Scientist: What is the target, and what are we putting against it?

Colleague: It is an ArsR/SmtB family transcription factor from Marinitoga, a type of protein that binds DNA, and the sequence may be one domain of it. The binder is an antibody Fv. No binding was measured here: the structures and the outcomes I quote are all computed by a structure prediction model.

Scientist: Then here are the sequences, with residues counted sequentially along each chain shown.
Target: MKNLLYKWGDIIFEKDVEKLANVFSVLGSPIRIKILSLLLERPYCVNHISKSLNISQPLASQHLKSLKENGFVICERDAQRIRYKISSEEFKEFLNKLISEIKKLEVIK
Starting design, HC then LC: VH: EVQLQQSGAELVKPGASVKLSCTASGFTITNKSMHWVKQRPEQGLEWIGRIFPGSGYKKYDPKFQGKATITADTSSNSAYLQLSSLTSEDTAVYYCSRNDTWSDMAYWGQGTLVTVSA VL: DIQMTQSPSSLSASLGGKVTITCKASQDIYDELAWYQHKPGKGPRLLIHYADKLQPGIPSRFSGSGSGRDYSFSISNLEPEDIATYYCLQYLGGYTFGGGTKLEIK

Co-folded model of the target and the binder:
Amino acid sequence: MKNLLYKWGDIIFEKDVEKLANVFSVLGSPIRIKILSLLLERPYCVNHISKSLNISQPLASQHLKSLKENGFVICERDAQRIRYKISSEEFKEFLNKLISEIKKLEVIK
Amino acid sequence: EVQLQQSGAELVKPGASVKLSCTASGFTITNKSMHWVKQRPEQGLEWIGRIFPGSGYKKYDPKFQGKATITADTSSNSAYLQLSSLTSEDTAVYYCSRNDTWSDMAYWGQGTLVTVSA
Amino acid sequence: DIQMTQSPSSLSASLGGKVTITCKASQDIYDELAWYQHKPGKGPRLLIHYADKLQPGIPSRFSGSGSGRDYSFSISNLEPEDIATYYCLQYLGGYTFGGGTKLEIK
């Protein structure tokens, strides 16, 4: 009976901690947060993202690749055009909630 | 059916303020950028600004900074445009517009005429 | 600040004919260009986005093309309901409408 309690709590918690740490590591970039905030409005191509954030296209592409590899965004190809979008409605909801709750925290500037 | 219903025509005096409304039906505005566009008599279209109601993020064309204030109320499913310190240059039709999934300003309201007259 | 030069400012054409309208951007806009139809008393109608993508429900006689700074819009087989003013819009950085083209049917 005690071994079953360790198996459920310890295993699940350790795996979730690693996943959570990785998620926040990827989201811990001001540029990547700005990209995600822009994509909450609609899908955009890299040139629009670059212009909106006043960053170079190679830099925007680098951050989009990181977001895509970690499952936060997907791209859709239309002939020679590639547009990026938030990967799911669930993640959109998470981002909106996160932004809203962070604004309420006095200890975080 | 997606619709944007704008408030009725306004006749206002110079120096006053006016607040125009745009009420959405067939969708909720929370995750849709809502735009405002101005058209003076026999003139072209001018973008004023937009709001993303979910985050409250706003952006204005520099020409309208200090003139226009865009707000949204998700509980009434409405976007608003307030114009301050009205002059004859503000006499125009004002349109609200909503993005679609892939395009900016895909759906438009019918327009609201604002006439500034002494 | 991206400027848009739309030509011509007005044009007249015959029913069943074809017209072409152009817009030139002050810099490369990477196909972030839309075309709108505007009739008096109504809100503008989105016809084309991303330079050449026809909106759902828009007849195929409307078309767009171009890249970089130079974009074109055409209406073939002109019909009476095509009498309107047409605008391009760049949406890469801010939002800038072209000056408009008033289409008349003679």

Colleague: HC and LC always mark binder residues. The target's site combines helix residues such as Glu41, His48, Lys51 and Asn96, strand residues Asp78, Arg81 and Arg83, and a loop around Arg42 and Pro43. It is rich in positive charge, with Glu41 as a notable acid. In the starting model, HC Arg50 pairs with Glu41, while LC Asp31 and LC Asp52 pair with Arg81.

Scientist: The first design carries LC Y91F. LC Tyr91 makes a backbone hydrogen bond to the target's His48. Does the variant show enhanced predicted affinity over the working design?

Colleague: No, comparable, so the working design stays. LC Phe91 keeps that bond, though LC Glu32 loses its packing on Cys45. The bond comes from the backbone, which probably explains why the tyrosine hydroxyl can go.

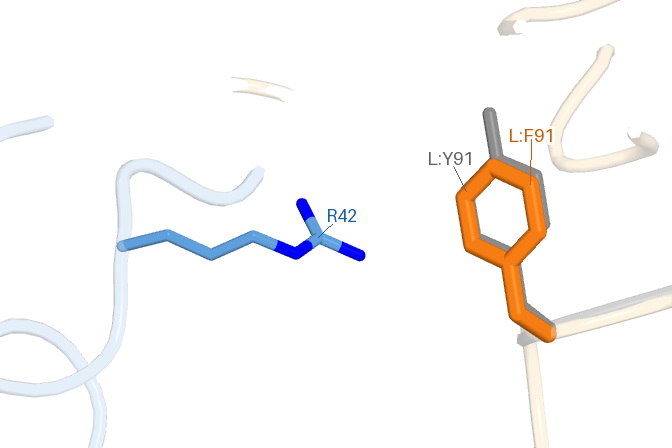
Close-up of LC Y91F, with the old side chain gray, the new one orange and the target's Arg42 blue. Each close-up shows one of several predicted models, with close polar atoms joined by dashes; the text follows the consensus of the predictions, so the two can differ.

Scientist: Next, HC R50P with HC S103G. HC Arg50 forms the salt bridge with Glu41, and HC Ser103 makes only slight contact with Arg42. Should we consider this pair a downgrade from the working design?

Colleague: Yes, a large predicted downgrade, and it is not kept. The model finds no reliable placement for the variant, so there are no new contacts to read. Proline cannot supply arginine's charge, a likely factor, but the two substitutions are not separated.

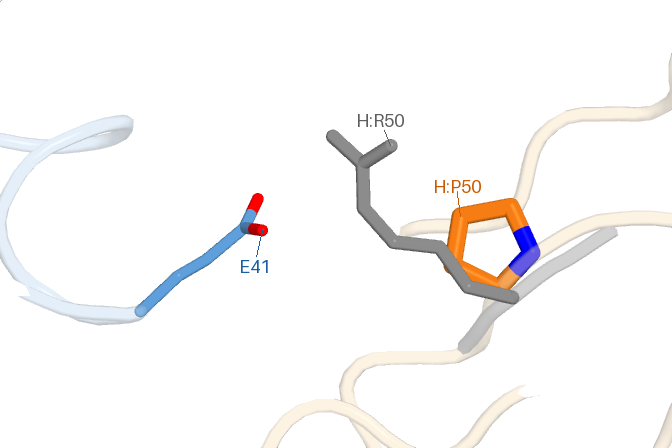
Close-up of HC R50P, the variant laid onto the earlier design's pose, with the target's Glu41.

Scientist: Now LC Q27D and LC Y91D together. LC Gln27 sits at the edge of Lys51, and LC Tyr91 has its backbone bond to His48. Would they be a gain or a loss for binding to the target?

Colleague: A loss in the prediction, and a large one; the working design is unchanged. Again the pose is unreliable. LC Y91F was tolerated, so a small, charged aspartate may be a poor stand-in for an aromatic ring there, but LC Q27D could share the blame.

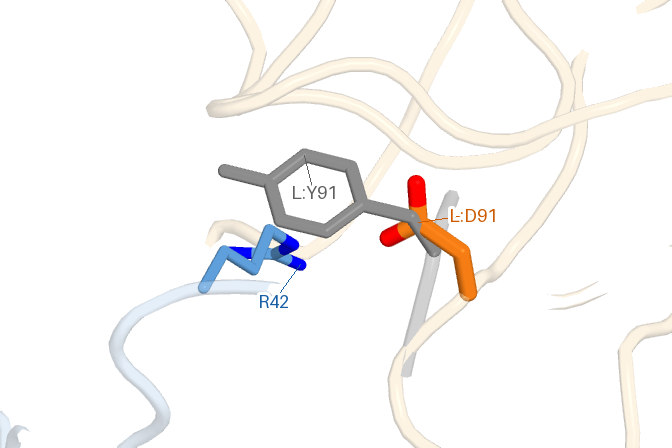
Close-up of LC Y91D, with the target's Arg42.

Scientist: I'm deciding whether to order the HC S55T variant. HC Ser55 makes a backbone hydrogen bond to the target's Lys103. Is it predicted to bind better or worse than the working design?

Colleague: Better, by a plain margin, and it becomes the working design. HC Thr55 keeps the backbone bond and adds packing on Ile99. As the only substitution, it earns the credit; the extra methyl group probably supplies that greasy contact.

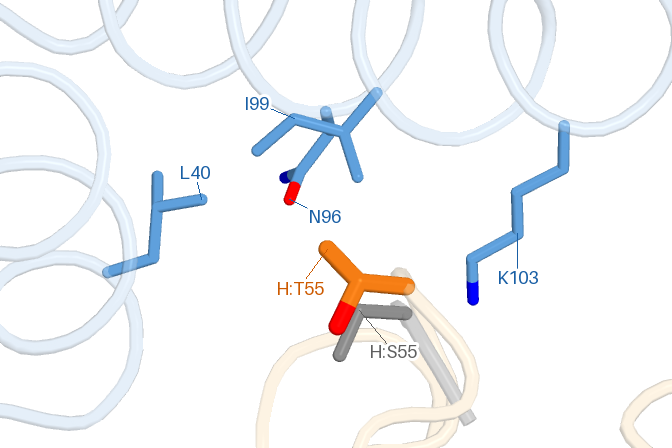
Close-up of HC S55T, with the target's Leu40, Asn96, Ile99 and Lys103.

Scientist: On that background, comment on whether HC R50S with LC Y50N favours binding. HC Arg50 holds Glu41, and LC Tyr50 packs on Arg81 and Arg83.

Colleague: It does neither, by the prediction, and is set aside. HC Ser50 makes no lasting contact and HC Ser33 loses its hydrogen bond to Glu41, but HC Lys59 forms a salt bridge with that acid. LC Asn50 still packs on Arg81 and hydrogen-bonds to Arg83. The replacement lysine may offset the lost arginine.

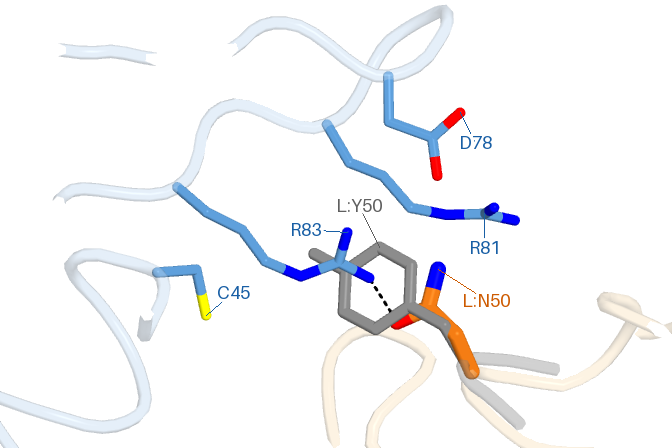
Close-up of LC Y50N, with the target's Cys45, Asp78, Arg81 and Arg83.

Scientist: Then HC N31S plus LC Y50D. HC Asn31 hydrogen-bonds to the target's Asn96, and LC Tyr50 packs on the two arginines. Is this variant predicted to bind more tightly or more loosely than the working design?

Colleague: More tightly, plainly so, and both substitutions are carried forward. HC Ser31 has no steady partner, and HC Asp104 stops packing on Arg42. LC Asp50 gains a salt bridge with Arg83 and a backbone hydrogen bond to Arg81, although Asp78 is an unfavourable neighbour. An acid suits those arginines, which probably helps, but the pair was never split.

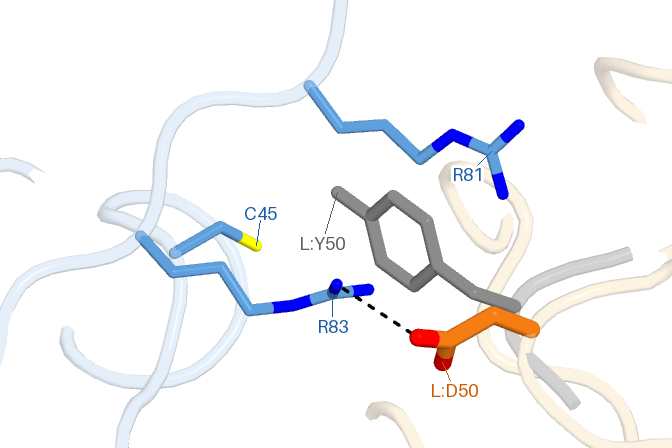
Close-up of LC Y50D, with the target's Cys45, Arg81 and Arg83.

Scientist: Next is HC S33R. HC Ser33 hydrogen-bonds to Glu41. Does the variant show enhanced predicted affinity?

Colleague: No, greatly diminished, and it is dropped. HC Arg33 packs on Glu41 and Arg42 and hydrogen-bonds to Glu41's backbone, and LC Glu32 picks up a salt bridge with Arg42. But HC Trp102 loses its packing on Pro43 and Arg83. The likely problem is a bulky positive side chain placed close to Arg42.

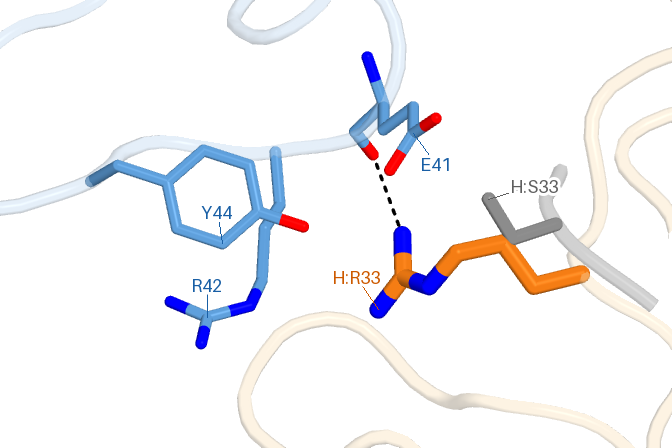
Close-up of HC S33R, with the target's Glu41, Arg42 and Tyr44.

Scientist: LC G93A now. LC Gly93 has only marginal contact with Lys51. Should this one be considered a downgrade from the working design?

Colleague: No, essentially a lateral move in the prediction, so nothing changes. LC Ala93 touches Lys51 just as lightly. LC Gln27 gains a hydrogen bond to Lys51 while LC Ile2 loses its packing there. One methyl is probably small enough to fit.

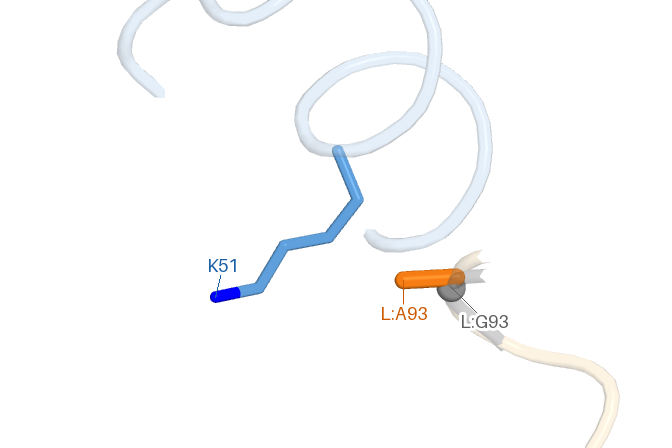
Close-up of LC G93A, with the target's Lys51.

Scientist: The next design joins HC S33N with LC G93R. HC Ser33 bonds to Glu41, and LC Gly93 lies beside Lys51. A gain or a loss?

Colleague: A loss, predicted to be large, and neither is kept. The model cannot place this variant dependably. Arginine beside Lys51 sets like charges together, a plausible cause, but HC S33N may contribute as well.

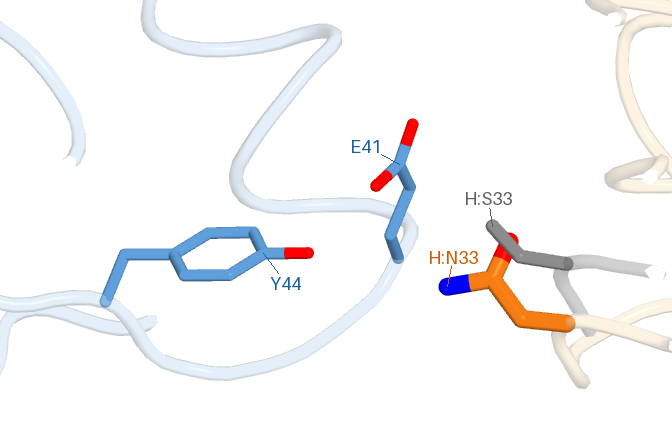
Close-up of HC S33N, with the target's Glu41 and Tyr44.

Scientist: I'm deciding whether to order HC S33T with HC F52Y. HC Ser33 bonds to Glu41, and HC Phe52 packs on Leu40 and Glu41. Better or worse than the working design?

Colleague: Better; predicted binding improves plainly, and both go into the working design. HC Thr33 keeps the bond to Glu41. HC Tyr52 keeps the packing, extends it to Asn96 and hydrogen-bonds there. HC Arg50 now also packs on Glu41, and LC Gln27 bonds to Lys51. Tyrosine keeps the ring and adds a polar group, a likely benefit, though the two arrived together.

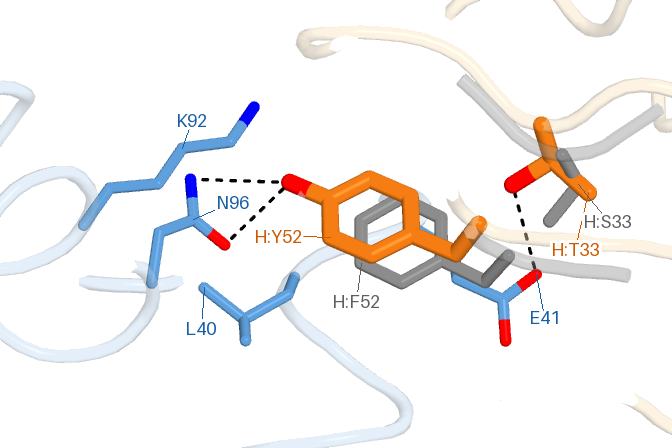
Close-up of HC F52Y and HC S33T, with the target's Leu40, Glu41, Lys92 and Asn96.

Scientist: Does HC S103T favour or disfavour binding? HC Ser103 only grazes Arg42.

Colleague: It does neither in the prediction, and the working design stands. HC Thr103 grazes Arg42 in the same way; a similar side chain at the margin probably changes little.

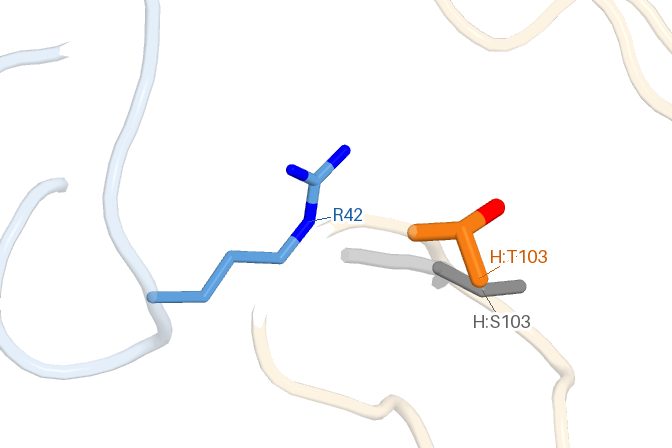
Close-up of HC S103T, with the target's Arg42.

Scientist: And LC L92H? LC Leu92 packs on Asn47, His48 and Lys51, with a backbone hydrogen bond to His48. Tighter or looser?

Colleague: Neither; it is predicted to bind about as well, and is not adopted. LC His92 keeps the packing on Asn47 and Lys51 but loses both contacts with His48. HC Ser31 gains a hydrogen bond to Asn96, which may compensate.

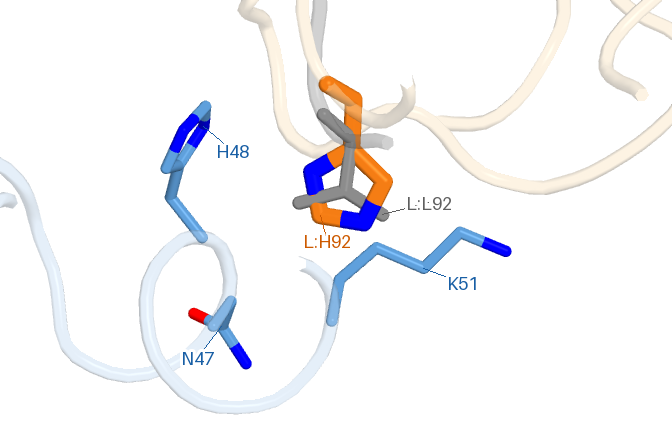
Close-up of LC L92H, with the target's Asn47, His48 and Lys51.

Scientist: Now HC R50S with HC Y52L. HC Arg50 pairs with and packs on Glu41; HC Tyr52 packs on Leu40, Glu41 and Asn96 and hydrogen-bonds to Asn96. Is predicted affinity enhanced?

Colleague: No, plainly diminished, and the pair is rejected. HC Ser50 holds nothing steadily and HC Leu52 keeps only Leu40. HC Lys59 again reaches Glu41, but HC Thr33 loses its bond to that residue. Leucine cannot replace tyrosine's hydrogen bond, which probably matters, though the shares are unresolved.

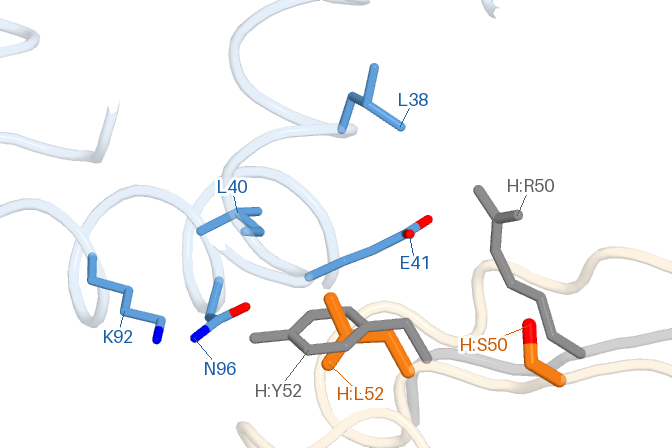
Close-up of HC Y52L and HC R50S, with the target's Leu38, Leu40, Glu41, Lys92 and Asn96.

Scientist: HC N99R and LC Y30R come next. HC Asn99 lies at the fringe of Arg42, and LC Tyr30 packs on Asn47. A downgrade?

Colleague: Yes, a large one by prediction, so both are discarded. No trustworthy pose emerges. HC Arg99 would bring positive charge towards Arg42, a possible cause, while LC Y30R removes an aromatic contact; the blame cannot be divided.

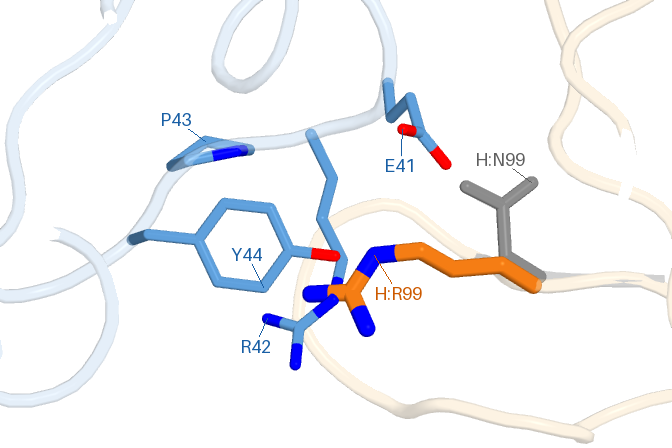
Close-up of HC N99R, the variant laid onto the earlier design's pose, with the target's Glu41, Arg42, Pro43 and Tyr44.

Scientist: HC K32Y with LC L92F: gain or loss? HC Lys32 has no steady target contact, and LC Leu92 has its packing and backbone bond.

Colleague: A loss, again predicted to be large, and the working design remains. Yet LC Phe92 keeps all of leucine's listed contacts. HC Thr33 shifts its bond to Glu41's backbone, HC Arg50 stops packing on Glu41, and HC Asp104 loses its salt bridge with Arg42, while HC Thr30 and HC Ser31 gain backbone bonds to Asn96 and Lys92. These changes don't clearly explain so large a drop.

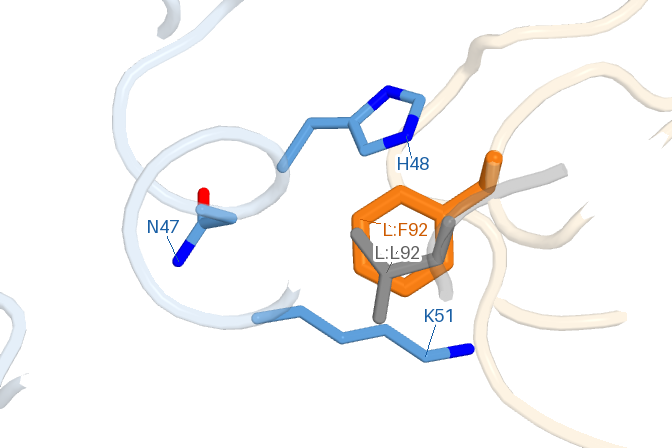
Close-up of LC L92F, with the target's Asn47, His48 and Lys51.

Scientist: I'm also weighing an order for HC D100Y with LC E32Q. HC Asp100 sits just within reach of Arg42, and LC Glu32 packs on and hydrogen-bonds to His48. Better or worse?

Colleague: Worse; predicted binding drops sharply, and neither is kept. The model offers no dependable pose. Both substitutions remove negative charge from a largely basic area, a reasonable suspect, but they were not tested apart.

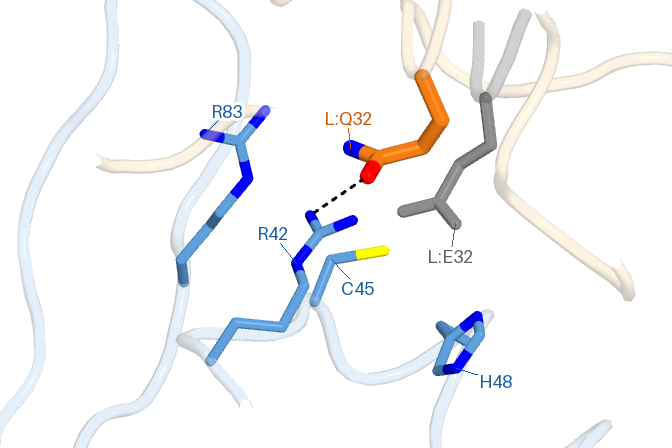
Close-up of LC E32Q, with the target's Arg42, Cys45, His48 and Arg83.

Scientist: So what is the overall best?

Colleague: The working design with HC N31S, HC S33T, HC F52Y, HC S55T and LC Y50D. It is predicted to be far better than the start, with a confident modelled interface.
Final design, HC then LC: VH: EVQLQQSGAELVKPGASVKLSCTASGFTITSKTMHWVKQRPEQGLEWIGRIYPGTGYKKYDPKFQGKATITADTSSNSAYLQLSSLTSEDTAVYYCSRNDTWSDMAYWGQGTLVTVSA VL: DIQMTQSPSSLSASLGGKVTITCKASQDIYDELAWYQHKPGKGPRLLIHDADKLQPGIPSRFSGSGSGRDYSFSISNLEPEDIATYYCLQYLGGYTFGGGTKLEIK

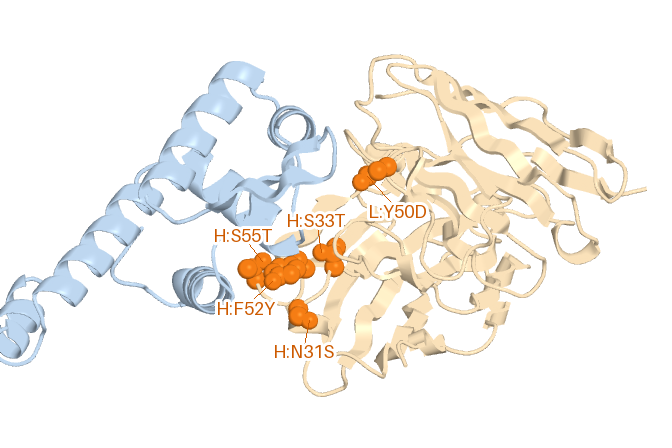
The whole final complex, with the target pale blue, the binder pale orange and the side chains that differ from the start shown as orange spheres.

Scientist: What does this target want from a binder?

Colleague: The predictions favor acids facing its arginines: LC Asp50 towards Arg83, LC Asp31 and LC Asp52 towards Arg81, HC Asp104 towards Arg42. Of these, only position 50 was varied. Around Glu41, they favor a small hydroxyl side chain at HC 33 and arginine at HC 50, although HC Lys59 can partly stand in for that arginine. HC 52 seems to want an aromatic ring with a polar group, and HC 55 a threonine to meet Ile99, the one gain isolated to a single substitution.

Scientist: And on the light chain side?

Colleague: LC 91 accepts tyrosine or phenylalanine, and LC 92 leucine or histidine; phenylalanine at 92 was only seen in a failing pair. LC 93 should stay small. HC Trp102 packs on Pro43, Glu76 and Arg83 and was never varied, so keeping it is the cautious choice. Above all, avoid extra positive charge near Arg42: HC S33R alone is predicted to be very costly. The arginines at LC 93, HC 99 and LC 30 also sat in failing pairs, so there the warning is more tentative.